# A nanobody against a DUF2442 domain-containing protein

The starting design is a 114-residue nanobody (VHH) that sits against a DUF2442 domain-containing protein, mainly through CDR1, CDR2 and the neighbouring framework. All structures and effects on binding here come from computational prediction, and none is measured. Numbering runs sequentially along each chain and follows no antibody scheme.

Target sequence: MDETLIWRQCTDASERPMWCLLERIETSSITCTQGVYVIWHGGDEPETVRVGQAFFQPLAETLEALRGDEEVLAFRANGLFVTWAEVADAHKLDGVERYLGDRLEPLLGRRLAADPIEVNLPWGDE

Starting nanobody: QVQLVESGGGLVQVGGSLRLSCVVSGSFHGVESIGWYRQAPGKRREMVADITGSGTANYAGSVKGRFTISRDNAKKTSYLQMNNVKPEDTGVYYCRLLTSRSYWGQGTQVTVSS

This is the structural model for those sequences.
């Protein structure tokens, strides 16, 4: 484990942790600007839809653009979930994104040409 | 609609310095790199420099050690610092945002005078 991330969650009405719905996140309340994200769909066999990083704009703006992306929205029938994590050292962004891509095999996007940096997954190391 | 606007071009003496800026606006994600290309009259557009999210920068051999690319993510702006300019640096400089596709600016003219 080369880096440990804090994967952000939302809360339900009882203040219990739950994974955020992409359509319902309040991007204006996202304070971290530099980090990575994971989007997946629900259903009987969930799949990762997209992983990425906040590059050339703050994370909140990146997530706002993804919320309107037609390729991502094509998977919304079973629910689209999102989590994100701060990456304090920008030098690690490409490697963290690469590792997430290798482990989660997202349906959209391309694998970066970078040496992977191992991180904890949002669901743990099951 | 993604828009790229370059600025900072102009006339500069051989050996001088110039700083170009590129501001990007619109809705985008999945950025692989932000970079600078240039085109002299009668020549092909060539890569000058680009930079990734981790800050890995790549430079054409002809500018390495003289030019520096950087970015300010909060301002959605890339900079190209051009030092010790030479006559062969004359041309139109274009900003490029690379996602699943390329987005280009209109370009800014740099003219190196002796």
């Amino acid at each position: 484990m080369d880096e440990t991330l804090i994967w952000r969650q939302c809360t339900d009405a009882s203040e219990r942790p739950m994974w955020c719905l992409l359509e319902r996140i309040e991007t204006s309340s996202i304070t971290c600007t530099q980090g990575v994200y994971v989007i997946w769909h629900g259903g009987d066999e969930p799949e990762t839809v997209r992983v990425g990083q906040a590059f050339f704009q703050p994370l909140a703006e990146t997530l706002e653009a993804l919320r309107g992306d037609e390729e991502v929205l094509a998977f919304r029938a079973n629910g689209l979930f999102v989590t994100w994590a701060e990456v304090a050292d920008a030098h690690k962004l490409d490697g963290v994104e690469r590792y997430l891509g290798d482990r989660l095999e997202p349906l959209l996007g391309r694998r970066l040409a970078a040496d992977p940096i191992e991180v904890n997954l949002p669901w743990g190391d099951e | 609609q993604v828009q790229l606007v370059e600025s900072g071009g102009g006339l500069v003496q051989v050996g001088g310095s110039l700083r170009l800026s590129c501001v990007v606006s619109g809705s985008f994600h999945g950025v692989e790199s932000i970079g600078w290309y240039r085109q002299a009259p009668g020549k092909r557009r060539e890569m000058v420099a680009d930079i990734t999210g981790s800050g890995t920068a790549n430079y054409a051999g002809s500018v390495k050690g003289r030019f520096t690319i950087s970015r300010d993510n909060a301002k959605k702006t890339s900079y190209l610092q051009m030092n010790n300019v030479k006559p062969e640096d004359t041309g139109v400089y274009y900003c490029r945002l690379l996602t699943s596709r390329s987005y280009w600016g209109q370009g800014t003219q740099v003219t190196v005078s002796s």

The interface centres on a target loop carrying F55, F56 and Q57. Binder residues V24, F28, V31, I34, R71, N73, K76, S78 and L97 gather around target F56. In CDR2, T52 and S54 form hydrogen bonds with target D94, while in CDR1, H29 rests on target A65, L66 and D69. Salt bridges join binder E32 to target R110 and binder K76 to target E61.

Each variant is compared with the parent sequence, meaning the best design so far. Substitutions are always in the binder.

## S27L/F28L

How is binding affected by S27L/F28L? Very negatively, the prediction says. In the parent, S27 only grazes target A65, but F28 lies against target F56 and Q57. The variant has no reliable placement on the target. Losing the aromatic ring beside target F56 may matter, though the substitutions cannot be judged separately.

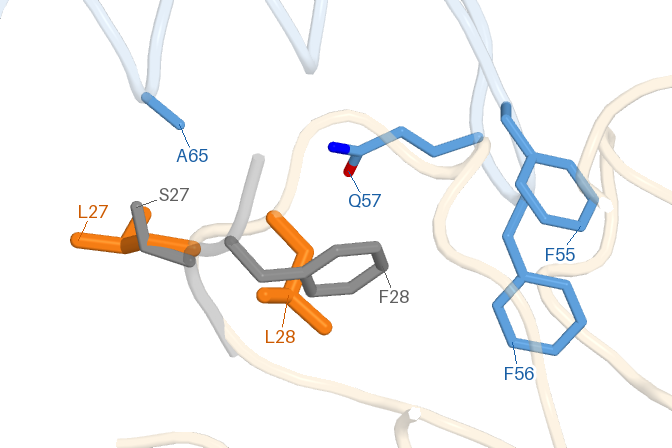
S27L/F28L overlaid on the parent's pose near target F56, Q57 and A65, with old side chains gray, new ones orange and target residues blue. Dashes in these pictures mark polar contacts in a single prediction; the text counts only contacts that most of the models share.

## S27R/G30P/I34V

S27R/G30P/I34V: keep or toss? Toss; predicted binding worsens greatly. Binder S27 and G30 originally brush target A65 and R50 respectively, and I34 contacts target F56. No dependable pose emerges afterward. Replacing flexible glycine with rigid proline may distort CDR1.

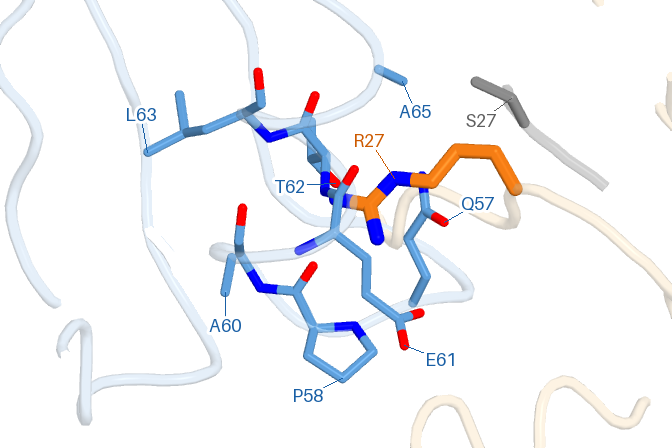
S27R overlaid on the parent's pose near target Q57, E61 and A65.

## H29V/L98D/S100D

What is the likely effect of H29V/L98D/S100D? A predicted gain in binding, so this becomes the parent sequence. In CDR3, L98 and S100 have no lasting target contact, whereas D98 forms a salt bridge with target R110 and D100 with target R50, despite the like charge of nearby target E71. Binder V29 gives up histidine's hydrogen bond to target D69 but still rests on target A65, L66 and D69.

Elsewhere, binder E32 gains contact with target L112, the backbone of binder T99 bonds to target R110, and binder V31 leaves target F56. Pairing acids with the target's arginines plausibly drives the gain, although no substitution is tested alone.

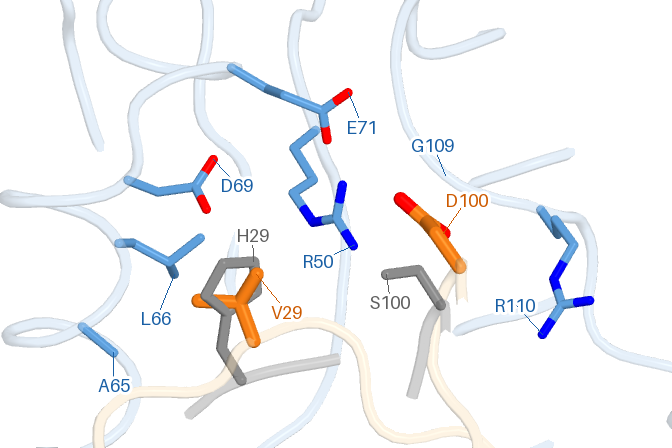
H29V and S100D with target R50, A65, L66, D69 and E71.

## V29I/S33I

What does V29I/S33I do to affinity for the target? It sharply lowers the predicted affinity. I29 keeps valine's contacts and also reaches target R50, while I33 loses serine's faint touch on target F55. New hydrogen bonds appear from binder S27 and N73, but binder E32 parts from target R110 and L112, and binder S54 loses its bond to the backbone of target H91. The added bulk may shift how the loops sit.

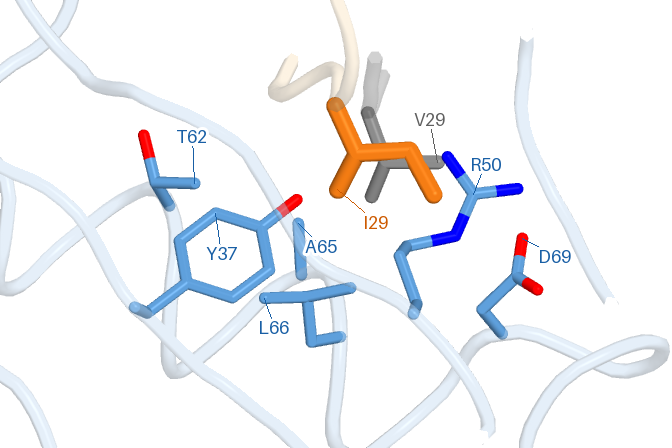
V29I with target R50, A65, L66 and D69.

## G30Q/T99V/D100E

Is G30Q/T99V/D100E a stronger binder, a weaker one, or unchanged? Much weaker, as modelled. Q30 gains a hydrogen bond to target R50, but E100 lacks aspartate's salt bridge to that arginine and stays near the negative target E71. V99 loses the backbone bond to target R110, and binder F28 comes off target F56. Keeping the charge at position 100 does not preserve its pairing here.

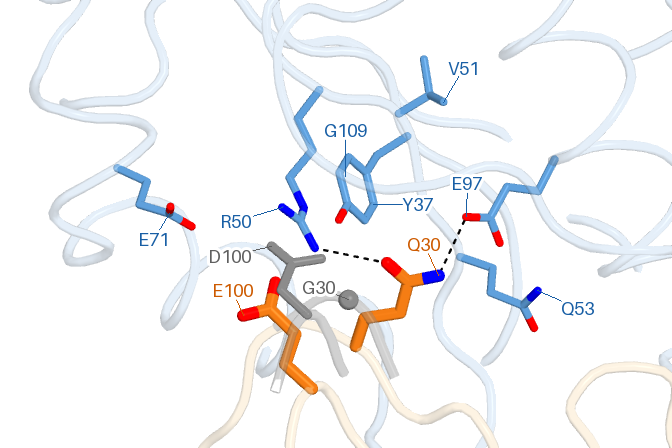
G30Q and D100E with target Y37, R50 and E71.

## T52N/G53P

How does binding respond to T52N/G53P? It is predicted to fall steeply. P53 settles against target F55, but N52 loses threonine's hydrogen bond to target D94. Binder S54 also loses its bonds to the backbone of target H91 and L93, suggesting that the altered CDR2 turn no longer lines up with its polar partners.

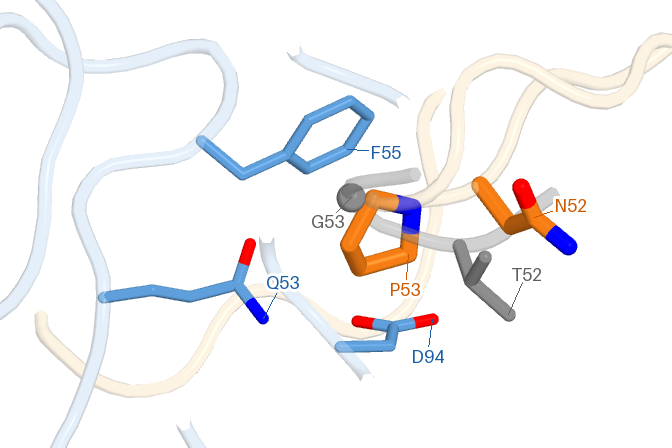
T52N/G53P with target Q53, F55 and D94.

## G30W/D100I

Is G30W/D100I one to keep or toss? Toss; computed binding is far poorer, with no trustworthy pose. Isoleucine cannot replace the salt bridge from D100 to target R50, and tryptophan may be too large where G30 skims target Y37 and R50.

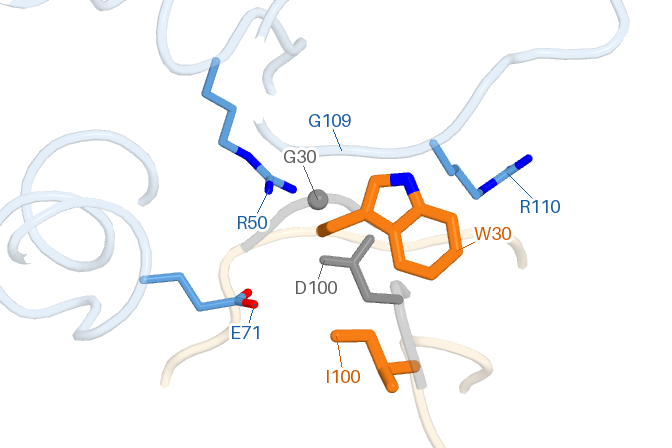
G30W/D100I with target R50, E71 and R110.

## I51W/T52N

What is I51W/T52N likely to do? A large loss in binding is predicted. W51 makes fuller contact with target F55 than isoleucine does, but N52 again drops the hydrogen bond to target D94, and binder S54 separates from target H91. Extra packing on target F55 seems a poor trade for these polar contacts.

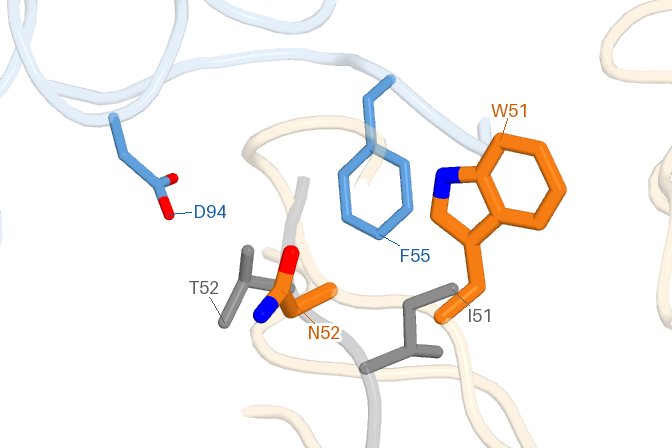
I51W/T52N with target F55 and D94.

## V31P/S54Y

What does V31P/S54Y do to affinity? It lowers the computed affinity drastically, leaving the binder's position uncertain. In the parent, V31 lies against target F55, and S54 bonds to target D94 and the nearby backbone. Tyrosine probably cannot place its hydroxyl where the small serine does, and proline may strain CDR1.

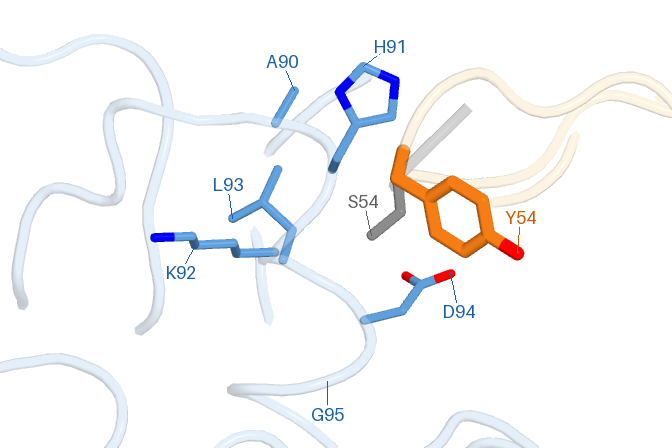
S54Y with target H91, L93 and D94.

## E32R/I34V

Where does E32R/I34V belong: stronger binder, weaker binder, or no change? Stronger, by prediction, and it becomes the parent sequence. V34 contacts target F55 as well as F56, whereas I34 rests only on the latter. R32 stays against target L112 but replaces glutamate's salt bridge to target R110 with a like charge close by. Binder D98 and T99 also lose their links to that arginine.

The contacts do not readily explain this gain. Valine may fit the aromatic pair better, but its effect is not isolated.

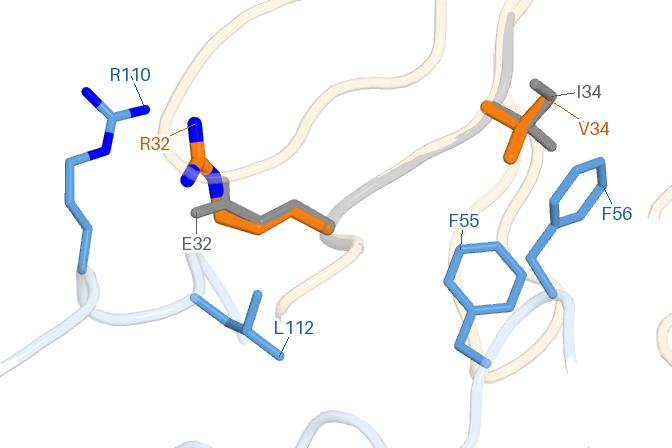
E32R/I34V with target F55, F56, R110 and L112.

## F28T/R32Y

How is binding affected by F28T/R32Y? Very negatively in the model. Y32 removes the like-charge pairing and lies against target R110 and L112. T28 keeps the backbone bond to target Q57 and adds a side-chain bond, but loses phenylalanine's packing on target F56 and Q57. Together with S27L/F28L, this suggests that the ring at position 28 is valuable.

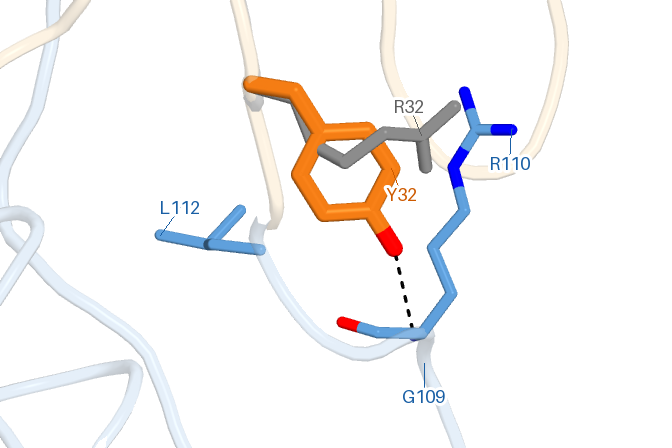
R32Y with target G109, R110 and L112.

## T52I/G53W/D100E

T52I/G53W/D100E: keep or toss? Toss; binding is expected to be far worse, and no convincing pose is found. Isoleucine lacks the hydroxyl with which T52 bonds to target D94. Tryptophan may crowd the space where G53 approaches target Q53, F55 and D94, while E100 may disturb the bridge to target R50.

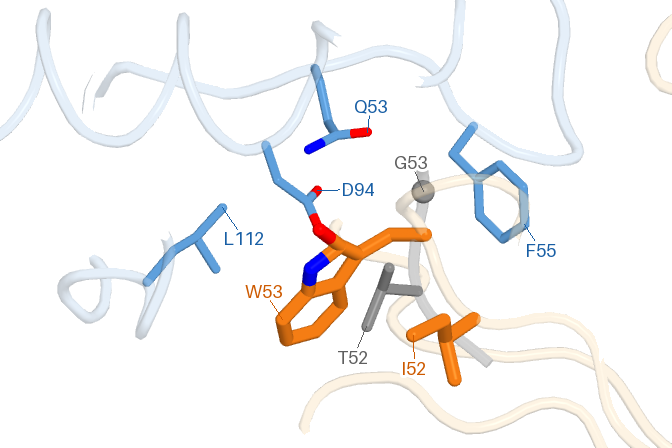
T52I and G53W with target Q53, F55, D94 and L112.

## V34I/G53D/D100A

What is the likely effect of V34I/G53D/D100A? A heavy predicted loss in binding, without a dependable pose. A100 cannot form the parent's salt bridge to target R50, and D53 would bring bulk and negative charge near target D94. Isoleucine at position 34 fits against target F56 in earlier parents, so it seems the least likely reason for losing the pose.

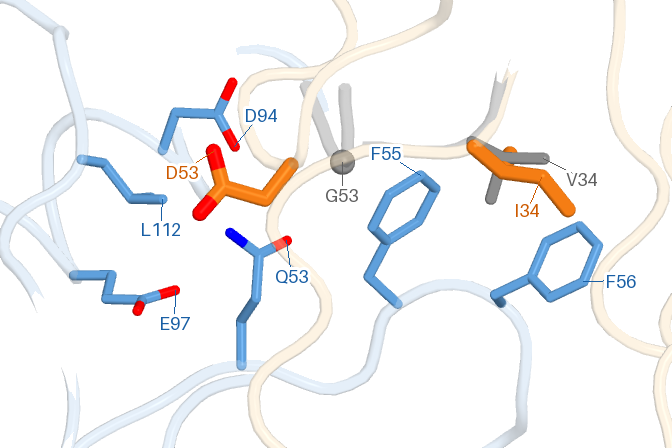
V34I and G53D overlaid on the parent's pose near target F55, F56 and D94.

## S27T/V31I/R32H

What happens to affinity with S27T/V31I/R32H? The modelled affinity drops sharply. In the parent, S27 skims target A65, V31 meets target F55 and R32 meets target L112. The variant cannot be placed with confidence, so its contacts offer no explanation.

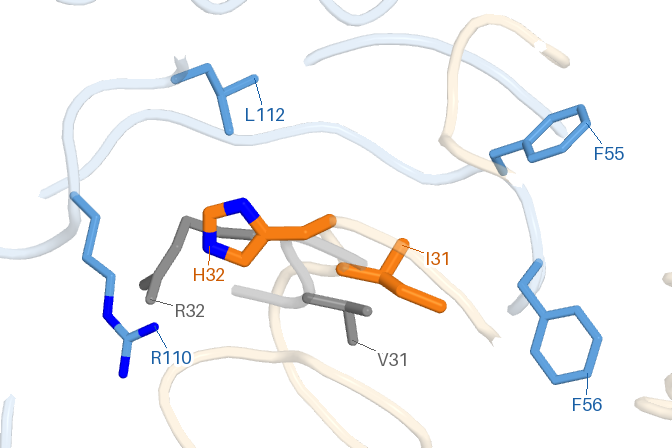
V31I and R32H with target F55, F56, R110 and L112.

## V34I/T52S/S54A

Stronger, weaker or unchanged: which describes V34I/T52S/S54A? Far weaker, by prediction. S52 preserves the hydrogen bond to target D94. A54 keeps its packing and its own backbone bond, but loses serine's side-chain bonds to target D94 and to the backbone of target A90, H91, L93 and D94. I34 also gives up valine's contact with target F55. The missing hydroxyl at position 54 is a plausible main cause.

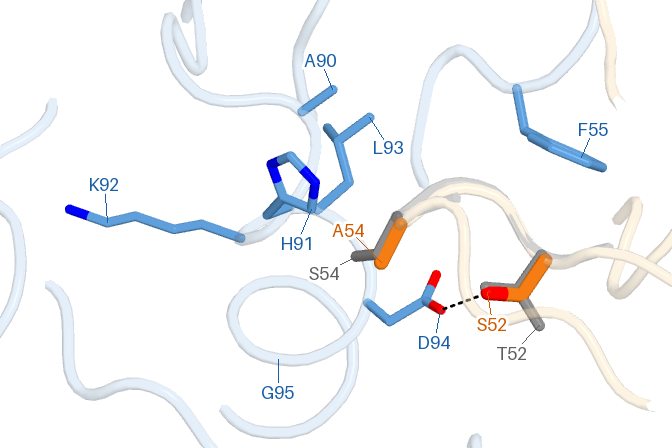
T52S and S54A with target A90, H91, L93 and D94.

## S33T/D100T

How does S33T/D100T affect binding? Negatively, though the predicted loss is more moderate. T33, like serine, only brushes target F55. T100 removes the like charge near target E71 but sacrifices the salt bridge to target R50, and binder R71 loses contact with target F55. The bridge may be worth more than the repulsion costs.

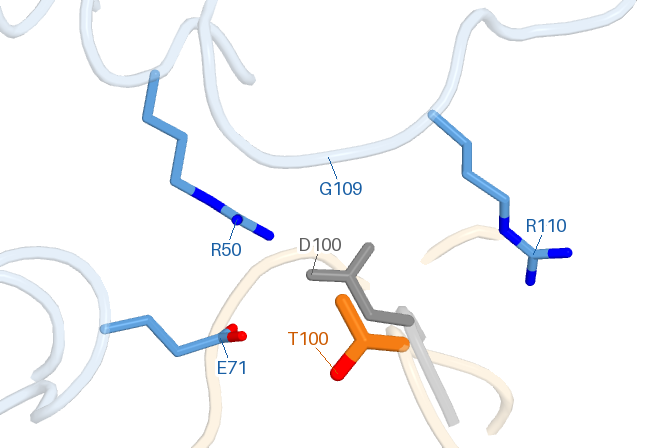
D100T with target R50 and E71.

## S33V/D100T

Should S33V/D100T be kept or tossed? Tossed; predicted binding worsens. V33 remains marginal to target F55, and T100 again lacks the bridge to target R50. Binder R71 leaves target F55, and binder R32 leaves target L112. The shared D100T could explain this result and the previous one, but so could the branched side chain both place at position 33.

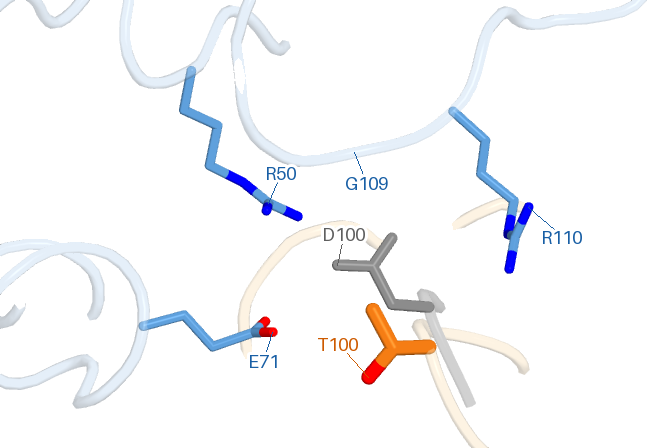
D100T with target R50, E71, G109 and R110.

## G30R/S54I/L97A

What is G30R/S54I/L97A likely to bring? A large computed loss in binding, with no reliable pose. I54 removes the hydroxyl that bonds around target D94, A97 shortens a side chain that rests on target F56, and R30 would put positive charge near target R50. Any of these could contribute.

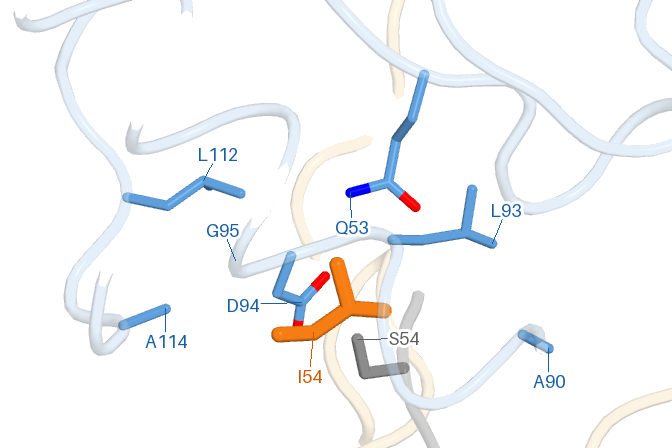
S54I overlaid on the parent's pose near target A90, L93 and D94.

## The design with H29V/E32R/I34V/L98D/S100D

The best design carries forward H29V/L98D/S100D and E32R/I34V. It is predicted to bind far better than the starting design, and its interface is modelled with confidence.

Final nanobody: QVQLVESGGGLVQVGGSLRLSCVVSGSFVGVRSVGWYRQAPGKRREMVADITGSGTANYAGSVKGRFTISRDNAKKTSYLQMNNVKPEDTGVYYCRLDTDRSYWGQGTQVTVSS

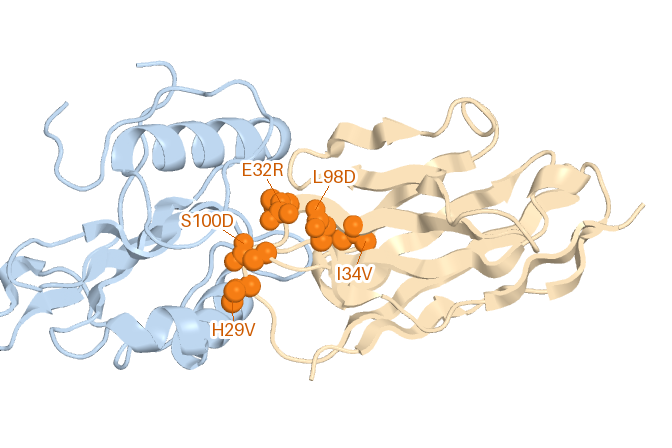
The whole final complex, with the target pale blue, the binder pale orange and side chains that differ from the start as orange spheres.

## What this target wants from a binder

The predictions favor a largely hydrophobic enclosure for target F55 and F56. The binder supplies it with aromatic F28 and aliphatic V24, V31, V34 and L97, supported by framework residues R71, N73, K76 and S78. Valine suffices at binder position 29, against target A65, L66 and D69.

They also favor a compact, polar CDR2 turn facing target D94 and the nearby backbone: a hydroxyl at binder position 52, glycine at 53 and serine at 54. In CDR3, aspartate at 100 is preferred, paired with target R50. Salt bridges to target R110 appear dispensable, since the best design does without them and rests binder R32 on target L112.

The predictions discourage bulk or proline at binder positions 30 and 53, branched side chains at 33, and loss of the F28 ring, the S54 hydroxyl or the D100 salt bridge. Because every variant combines substitutions, these preferences remain inferences. Across the variants, a new contact seldom improves predicted binding when the hydrogen bonds of CDR2 or the packing around target F55 and F56 are lost along the way.